Scientist: The site on our target, an antibiotic biosynthesis monooxygenase family protein from Roseivirga, mixes acidic, basic and greasy side chains across helix and strand. How does a nanobody complement all three?

The target: MSKEHIKEIVIYRIKPQRSKDFMEKGLPELRQIAKGFTGMVSHTTHQCVGQPELFIDVVEWESLHYAEEAAKQMDAKMKAGEAPNMIDTYEKTEFFNHFKIIH

The starting nanobody: QVQLVESGGGSVQAGGSLRLSCAASGSISSFNAMAWFRQAPGKGREGVAVIRNGKTEYDAVKGRFTISQDNAKNTLYLQMNSLKPEDTAMYYCAAPDYNVNGDISVLGFLYNYWGQGTQVTVSS

A model of the two together, with the target as the first chain:
């Protein structure tokens, strides 16, 4: 076993009454950028039942290294203005961390 | 929620020193990480120093700046020595309300509490 796949969990909040704008405009920007990252196995986005501005992204990576490099690249692309609608609708990160897959 | 207020900025000659403070309205011991960021005119905001679990985890200027915190005074500090004109920027303190990973803790999107900033100007 030479690599240990990593689950990345991001729980985040969209600004009040902006979840439709996020889903229609911001989320496509985010997911298009994410497709370009090396080592991504899967990426799913979920909206909380009952709290329309609360979301969770679940990302699987081939290793922690790829996950950490992707976070740096995402930050750089945000600063370069490549996801303006995502930035405009995003309120805050509620949780971010990486987990080993043990079952 | 939590309010962060920076102070201690100002104008200084190259080679000089300043100490920035960040007063918090909530207990800073409840955050596993706090950070200083800076933004020069026309540039993106960048991480300067991160303290996580009581240890310095990042230092953009290789020992010229020292981040520290005093939980009894509920204050984060940035001691800035050997200042250069390139250090001229608005300086912000920041905190998340969740645990951050050490290697990526300099990434601004992980922080959701920000102060209004304090200006540092270094003249030659």

Colleague: Every structure and binding outcome here is computed, not measured. Numbering runs sequentially along each chain, not by an antibody scheme. Each mutant is compared with the template, the best design so far.

Scientist: Does Gly108→Glu, in the binder's CDR3 loop, leave binding unchanged?

Colleague: No, predicted binding goes up. Glycine only grazes target Asp75, whereas glutamate forms a salt bridge with the target's helical Lys79. That charge pairing seems to outweigh the hydrogen bonds lost by binder Arg45 and Asn101. Glu108 enters the template.

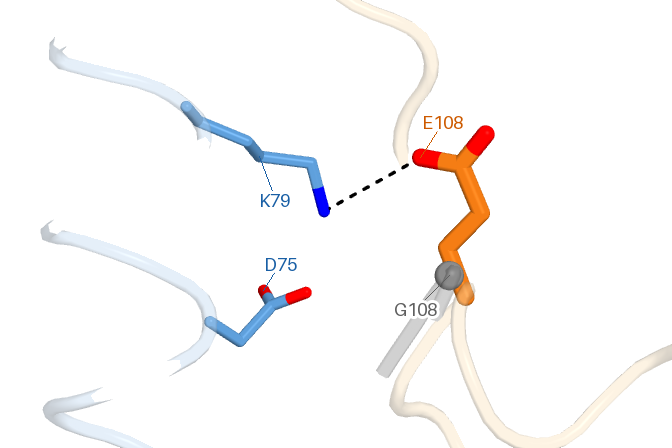
Gly108→Glu near Asp75 and Lys79, with the old residue gray, the new orange and the target's residues blue. Dashes in these pictures mark polar contacts in a single prediction; only those that persist from model to model count as bonds in the text.

Scientist: Is complex formation favoured or disfavoured by neighbouring Leu107→Tyr?

Colleague: Strongly disfavoured, in the prediction. Leucine lies against Ala71, Lys72 and Asp75 on the target helix. The ring may be too bulky there, but the mutant has no reliable modelled placement to confirm that. Leucine stays.

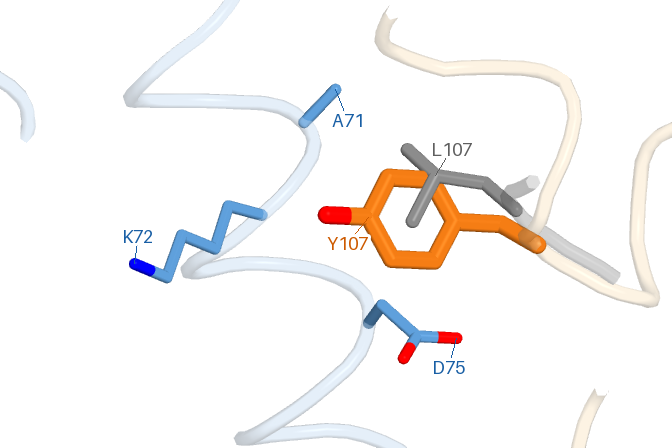
Leu107→Tyr beside target Ala71, Lys72 and Asp75.

Scientist: Quick check on Tyr98→Val in CDR3: gain, loss or wash?

Colleague: A predicted loss. Tyrosine spans the target strand from Thr93 to Phe96, and the shorter valine misses Phe96. Binder Asp97 gains a salt bridge to target Lys92, but apparently that cannot replace the ring. Tyrosine stays.

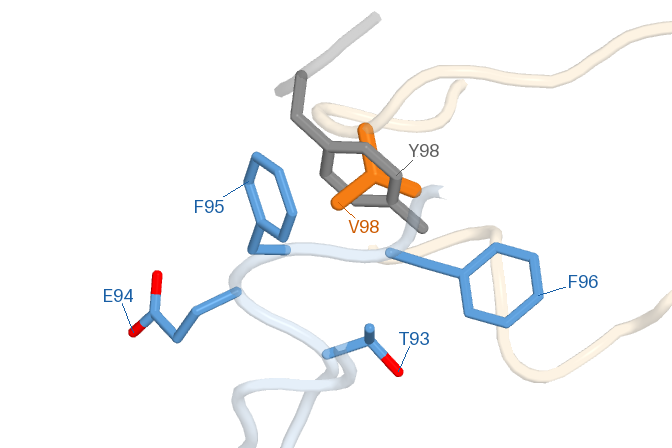
Tyr98→Val along target Thr93, Glu94, Phe95 and Phe96.

Scientist: Does Val106→Asp, also in CDR3, make a better or a worse binder?

Colleague: A better one, as modelled, so it is kept. Neither residue touches the target consistently. The binder's framework Arg45 regains its backbone hydrogen bond to target Lys79, but the contacts don't explain how aspartate helps.

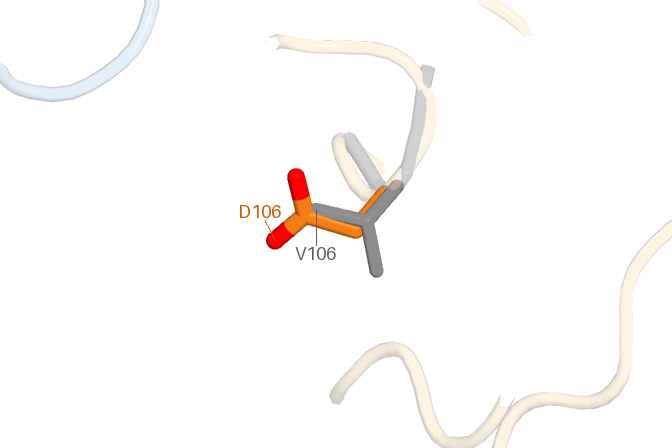
Val106→Asp, with no target residue close enough to draw.

Scientist: How does Asp103→Asn, in the same loop, change affinity?

Colleague: It is predicted to raise it. Aspartate puts a negative charge near target Glu68. The neutral amide instead rests against Glu68 and hydrogen bonds to it, while binder Asn101 trades its bond to target Asn97 for one to Glu68. Relieved repulsion is a likely reason. Asn103 joins the template.

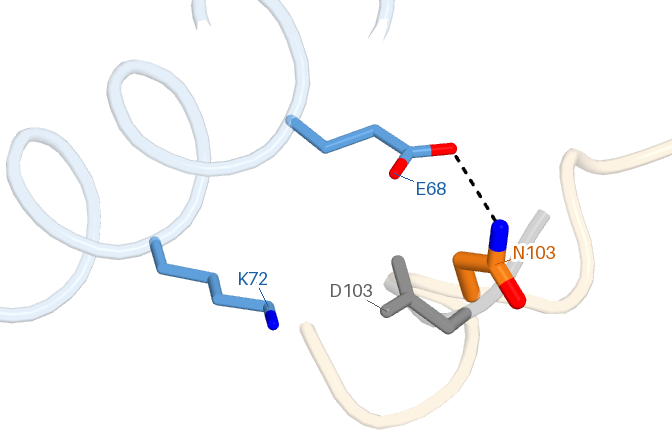
Asp103→Asn near target Glu68 and Lys72.

Scientist: Does the adjacent swap Ile104→Leu leave binding unchanged?

Colleague: No, computed binding goes down. Isoleucine bridges the target's helix and strand, touching Glu68, Lys72 and Phe96. Leucine keeps those and adds Ala71, so the contacts don't account for the drop. The template keeps isoleucine.

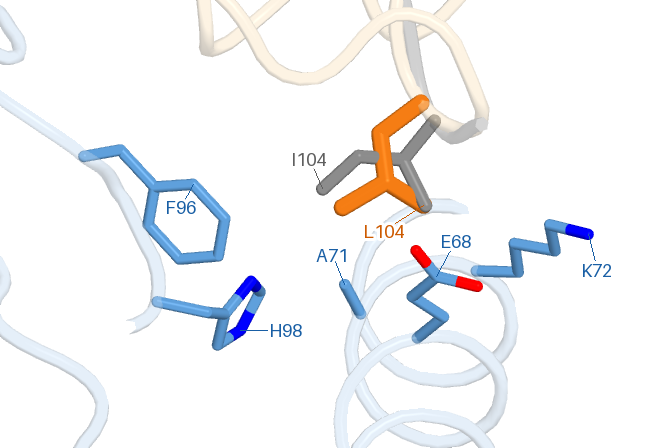
Ile104→Leu among target Glu68, Ala71, Lys72 and Phe96.

Scientist: Is the complex favoured or disfavoured by Tyr98→Leu?

Colleague: The prediction strongly disfavours it. In this template tyrosine covers target Glu94, Phe95 and Phe96, while leucine reaches only Phe95. Being hydrophobic seems insufficient without the broad, flat ring, so the swap is dropped.

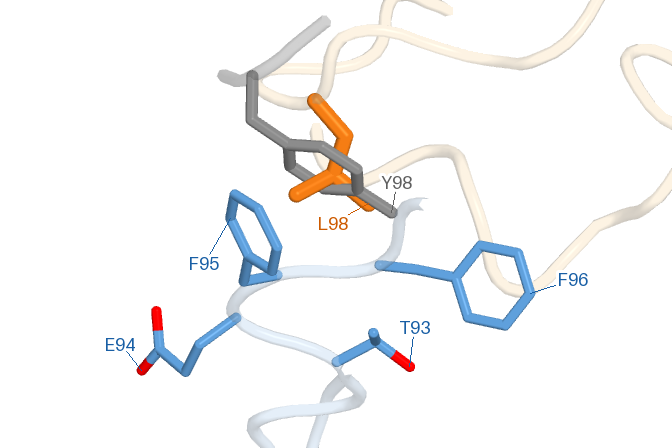
Tyr98→Leu along target Thr93 through Phe96.

Scientist: Leu107→Tyr again, on the current template: gain, loss or wash?

Colleague: A large predicted loss. Leucine still sits on target Ala71, Lys72 and Asp75, and tyrosine again yields no trustworthy arrangement of the complex. The intervening swaps don't appear to make room for it, and leucine remains.

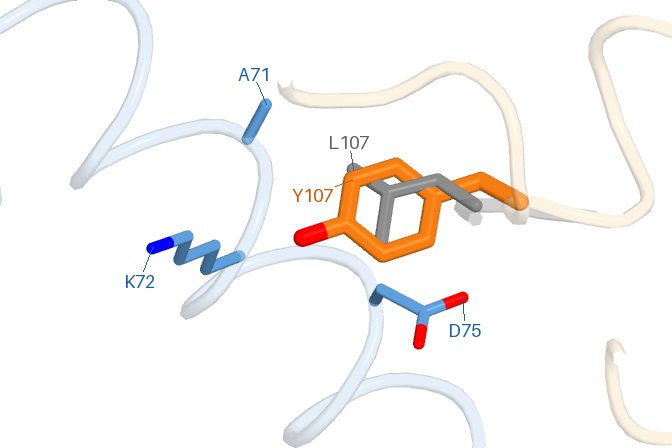
Leu107→Tyr with target Ala71, Lys72 and Asp75.

Scientist: Does Asn112→Val, late in CDR3, give a better or a worse binder?

Colleague: A far worse one, by prediction. Asparagine hydrogen bonds to the backbone of target Thr93. Valine's side chain has no polar group for that job and merely brushes Lys92 and Thr93, which probably loosens this end of the loop. Asparagine stays.

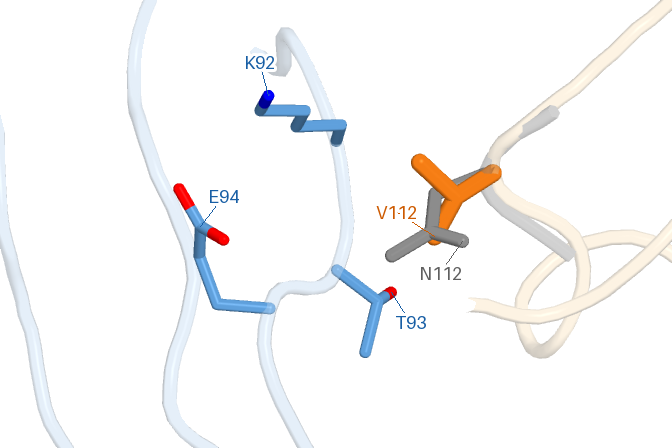
Asn112→Val beside target Lys92, Thr93 and Glu94.

Scientist: What does Ile104→Val do to affinity?

Colleague: It is expected to lower it sharply. One carbon shorter, valine keeps target Glu68 but loses Lys72 and Phe96. Binder Asn101 also loses its hydrogen bond to Glu68, and binder Glu108 its salt bridge, suggesting that underfilling this spot unsettles the wider loop. The template stands.

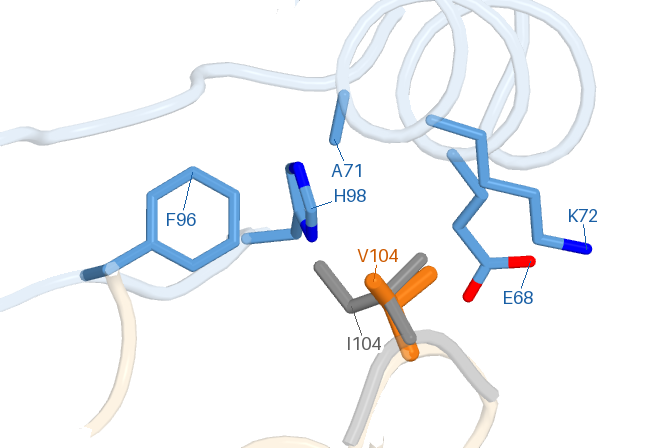
Ile104→Val among target Glu68, Lys72 and Phe96.

Scientist: Does Tyr98→Leu + Asn99→Arg + Asn103→Arg + Asn112→Ser, all in CDR3, leave binding unchanged?

Colleague: No, predicted binding falls steeply. Arg103 gains a salt bridge with target Glu68, but Leu98 misses target Phe96, Arg99 lacks the old backbone hydrogen bond to target Asn97, and Ser112 touches target Lys92 without bonding to Thr93. The blame can't be assigned to one swap, and none is kept.

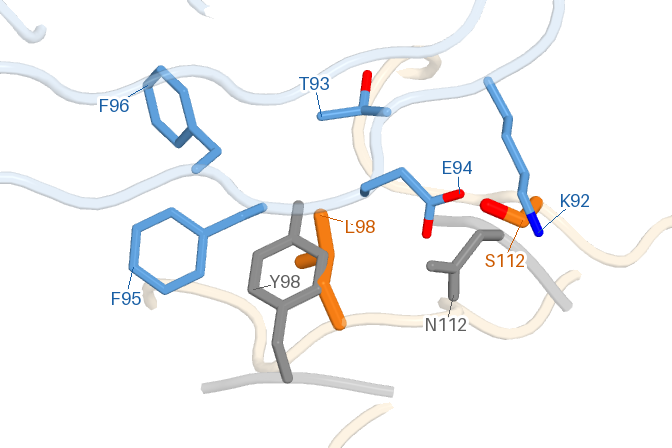
Tyr98→Leu + Asn112→Ser along target Lys92 through Phe96.

Scientist: Is complex formation favoured or disfavoured by Asn112→Thr?

Colleague: Disfavoured, as computed. Threonine's hydroxyl preserves the hydrogen bond to the target's Thr93 backbone, which may be why it costs less than valine. The contacts leave asparagine's advantage unexplained, but it stays.

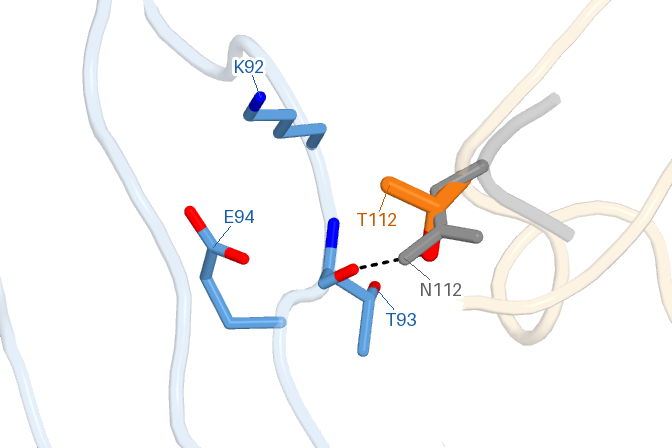
Asn112→Thr beside target Lys92, Thr93 and Glu94.

Scientist: Quick check on Asn103→Thr: gain, loss or wash?

Colleague: A modelled loss. Threonine still hydrogen bonds to target Glu68 but no longer nestles against it. Binder Asn101 loses its own bond to Glu68, and binder Tyr98 and Ile104 lose some packing. The branched side chain may shift the loop, so Asn103 remains the better fit.

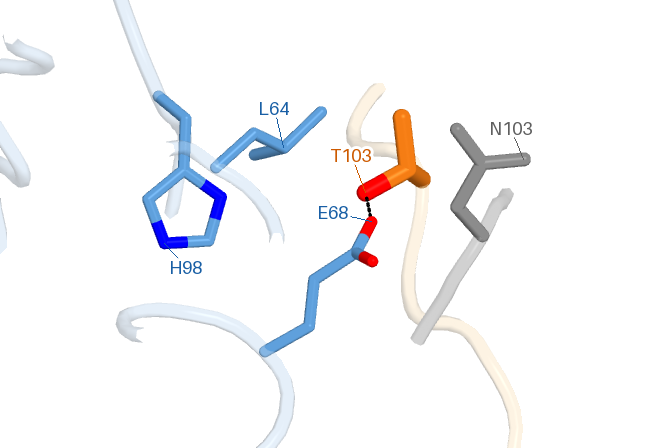
Asn103→Thr near target Leu64, Glu68 and His98, with the old binder overlaid on the new pose.

Scientist: Is the binder better or worse with Lys55→Arg + Pro96→Ile + Ile104→Leu + Leu107→Ile?

Colleague: Better, in the prediction, and all four enter the template. Binder positions 55, in CDR2, and 96, in CDR3, make no lasting target contact before or after. Leu104 exchanges target Lys72 for Ala71, and Ile107 keeps leucine's partners on the helix.

Binder Asn99 now leans on target Phe95 and bonds backbone to backbone with Phe96, although binder Tyr98 leaves Phe96 and binder Phe109 loses its backbone bond to target Thr93. Replacing the rigid proline might let the loop resettle, but no swap can be credited alone.

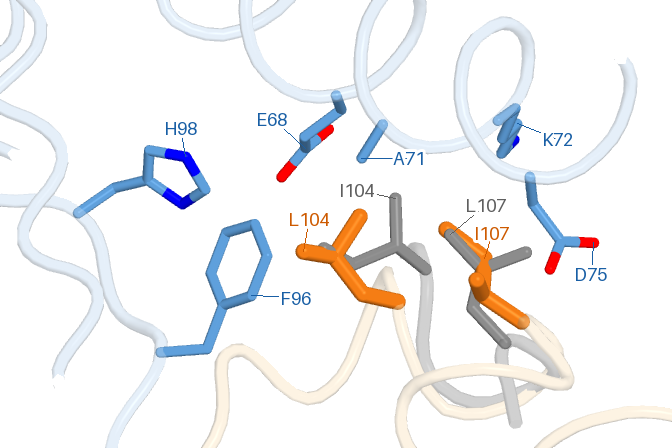
Ile104→Leu + Leu107→Ile among target Glu68, Ala71, Lys72, Asp75 and Phe96.

Scientist: How does the reversal Leu104→Ile change affinity?

Colleague: It lowers predicted affinity. Leucine touches target Glu68, Ala71 and Phe96, while isoleucine now holds no consistent contact, and binder Asn99 loses its backbone pairing with Phe96. The earlier preference has flipped, so the best shape here seems to depend on the accompanying swaps. Leucine stays.

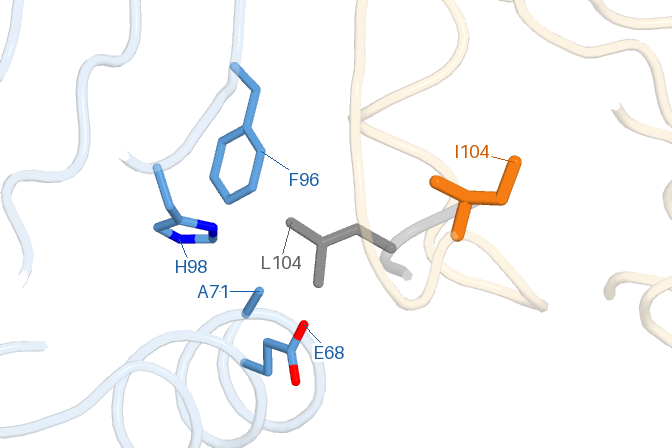
Leu104→Ile among target Glu68, Ala71, Phe96 and His98.

Scientist: Does Glu108→Pro leave binding unchanged?

Colleague: No, modelled binding drops a long way. Proline still touches target Lys79 but cannot form the salt bridge, and binder Asn101 loses its hydrogen bonds to target Glu68 and His98. Both the missing charge and a stiffer backbone may contribute. Glutamate is retained.

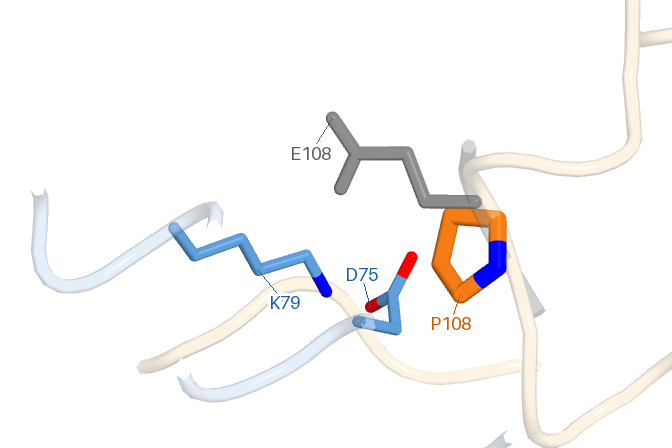
Glu108→Pro near target Asp75 and Lys79.

Scientist: Is the complex favoured or disfavoured by Asn103→Asp?

Colleague: Heavily disfavoured, by prediction. Aspartate finds a salt bridge with target Lys72 but gives up Glu68, and binder Asn101 loses its bonds to target Glu68, Phe96 and His98. As before, an acid near Glu68 seems costly, even with a lysine to pair with. Asparagine stays.

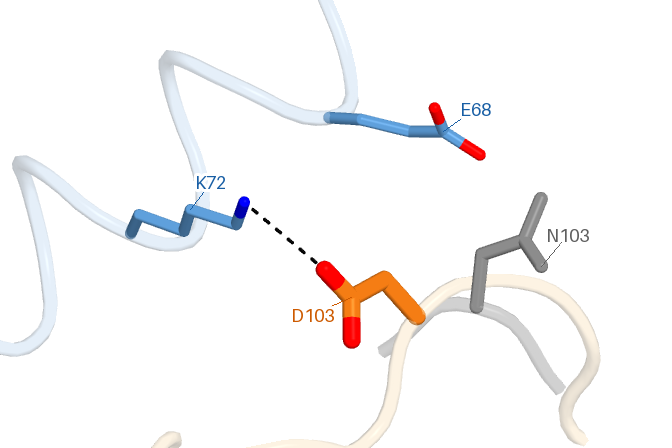
Asn103→Asp near target Glu68 and Lys72.

Scientist: And Tyr98→Lys: gain, loss or wash?

Colleague: A large computed loss. Lysine forms a salt bridge with target Glu94 but lacks tyrosine's contacts with Thr93 and Phe95. An ion pair competing with water is probably poor compensation for a ring lying along the strand. The template is unchanged.

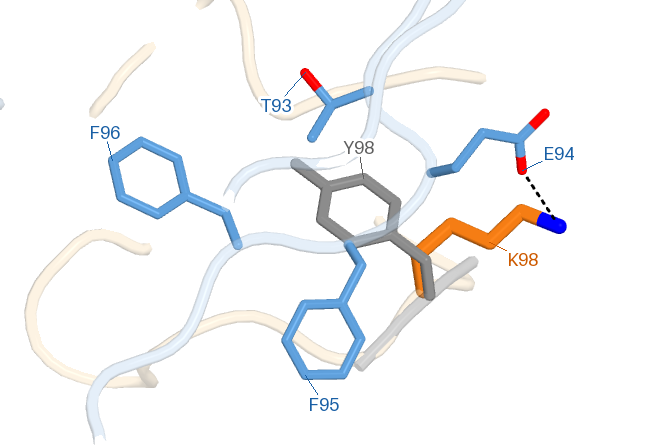
Tyr98→Lys along target Thr93 through Phe96.

Scientist: Does Leu104→Lys make a better or a worse binder?

Colleague: A much worse one, as predicted. Lysine keeps target Ala71 and Phe96 and hydrogen bonds to His98, but loses Glu68, while binder Asn101 loses its bonds to Glu68 and Phe96. A charge in this partly greasy spot may disturb the neighbouring network. Leucine remains.

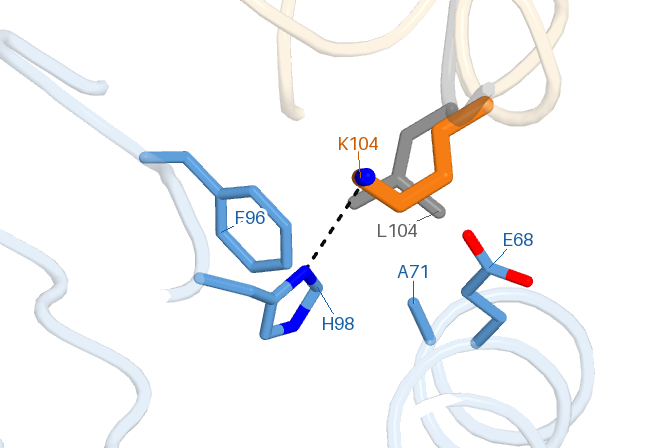
Leu104→Lys among target Glu68, Ala71, Phe96 and His98.

Scientist: Which design comes out best overall?

Colleague: The one carrying Lys55→Arg + Pro96→Ile + Asp103→Asn + Ile104→Leu + Val106→Asp + Leu107→Ile + Gly108→Glu. It is predicted to bind far better than the start, with a confidently modelled interface.

Its sequence: QVQLVESGGGSVQAGGSLRLSCAASGSISSFNAMAWFRQAPGKGREGVAVIRNGRTEYDAVKGRFTISQDNAKNTLYLQMNSLKPEDTAMYYCAAIDYNVNGNLSDIEFLYNYWGQGTQVTVSS

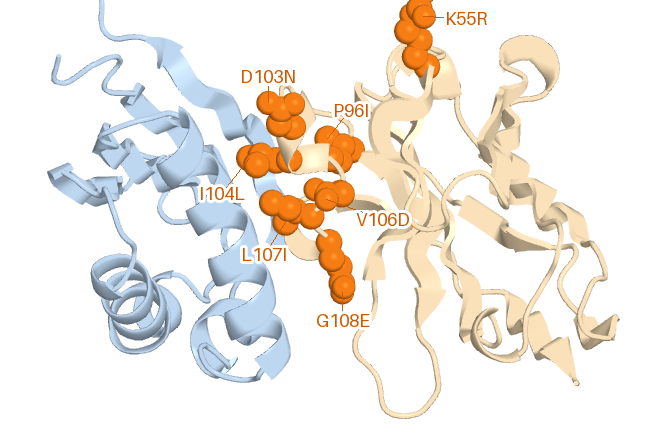
The whole final complex, with the target pale blue, the binder pale orange and side chains that differ from the start as orange spheres.

Scientist: So what does this target want from a binder?

Colleague: The predictions favour a CDR3 that grips both strand and helix. Along the target strand, they favour an aromatic tyrosine at binder position 98, an asparagine at 112 bonding to the Thr93 backbone, and backbone pairing from binder Asn99 and Asn101 to target Phe96, which binder Leu110 also touches.

Toward the helix, they favour a neutral amide at 103 beside target Glu68, a glutamate at 108 opposite target Lys79, and leucine or isoleucine at 104 and 107, with the choice at 104 depending on its surroundings. Aspartate at 106 is favoured too, without a steady contact.

They argue against tyrosine at 107, valine or lysine at 104, an acid at 103, proline at 108, and trading away the ring at 98 or the amide at 112. In these predictions, a new salt bridge does not make up for lost packing and hydrogen bonds.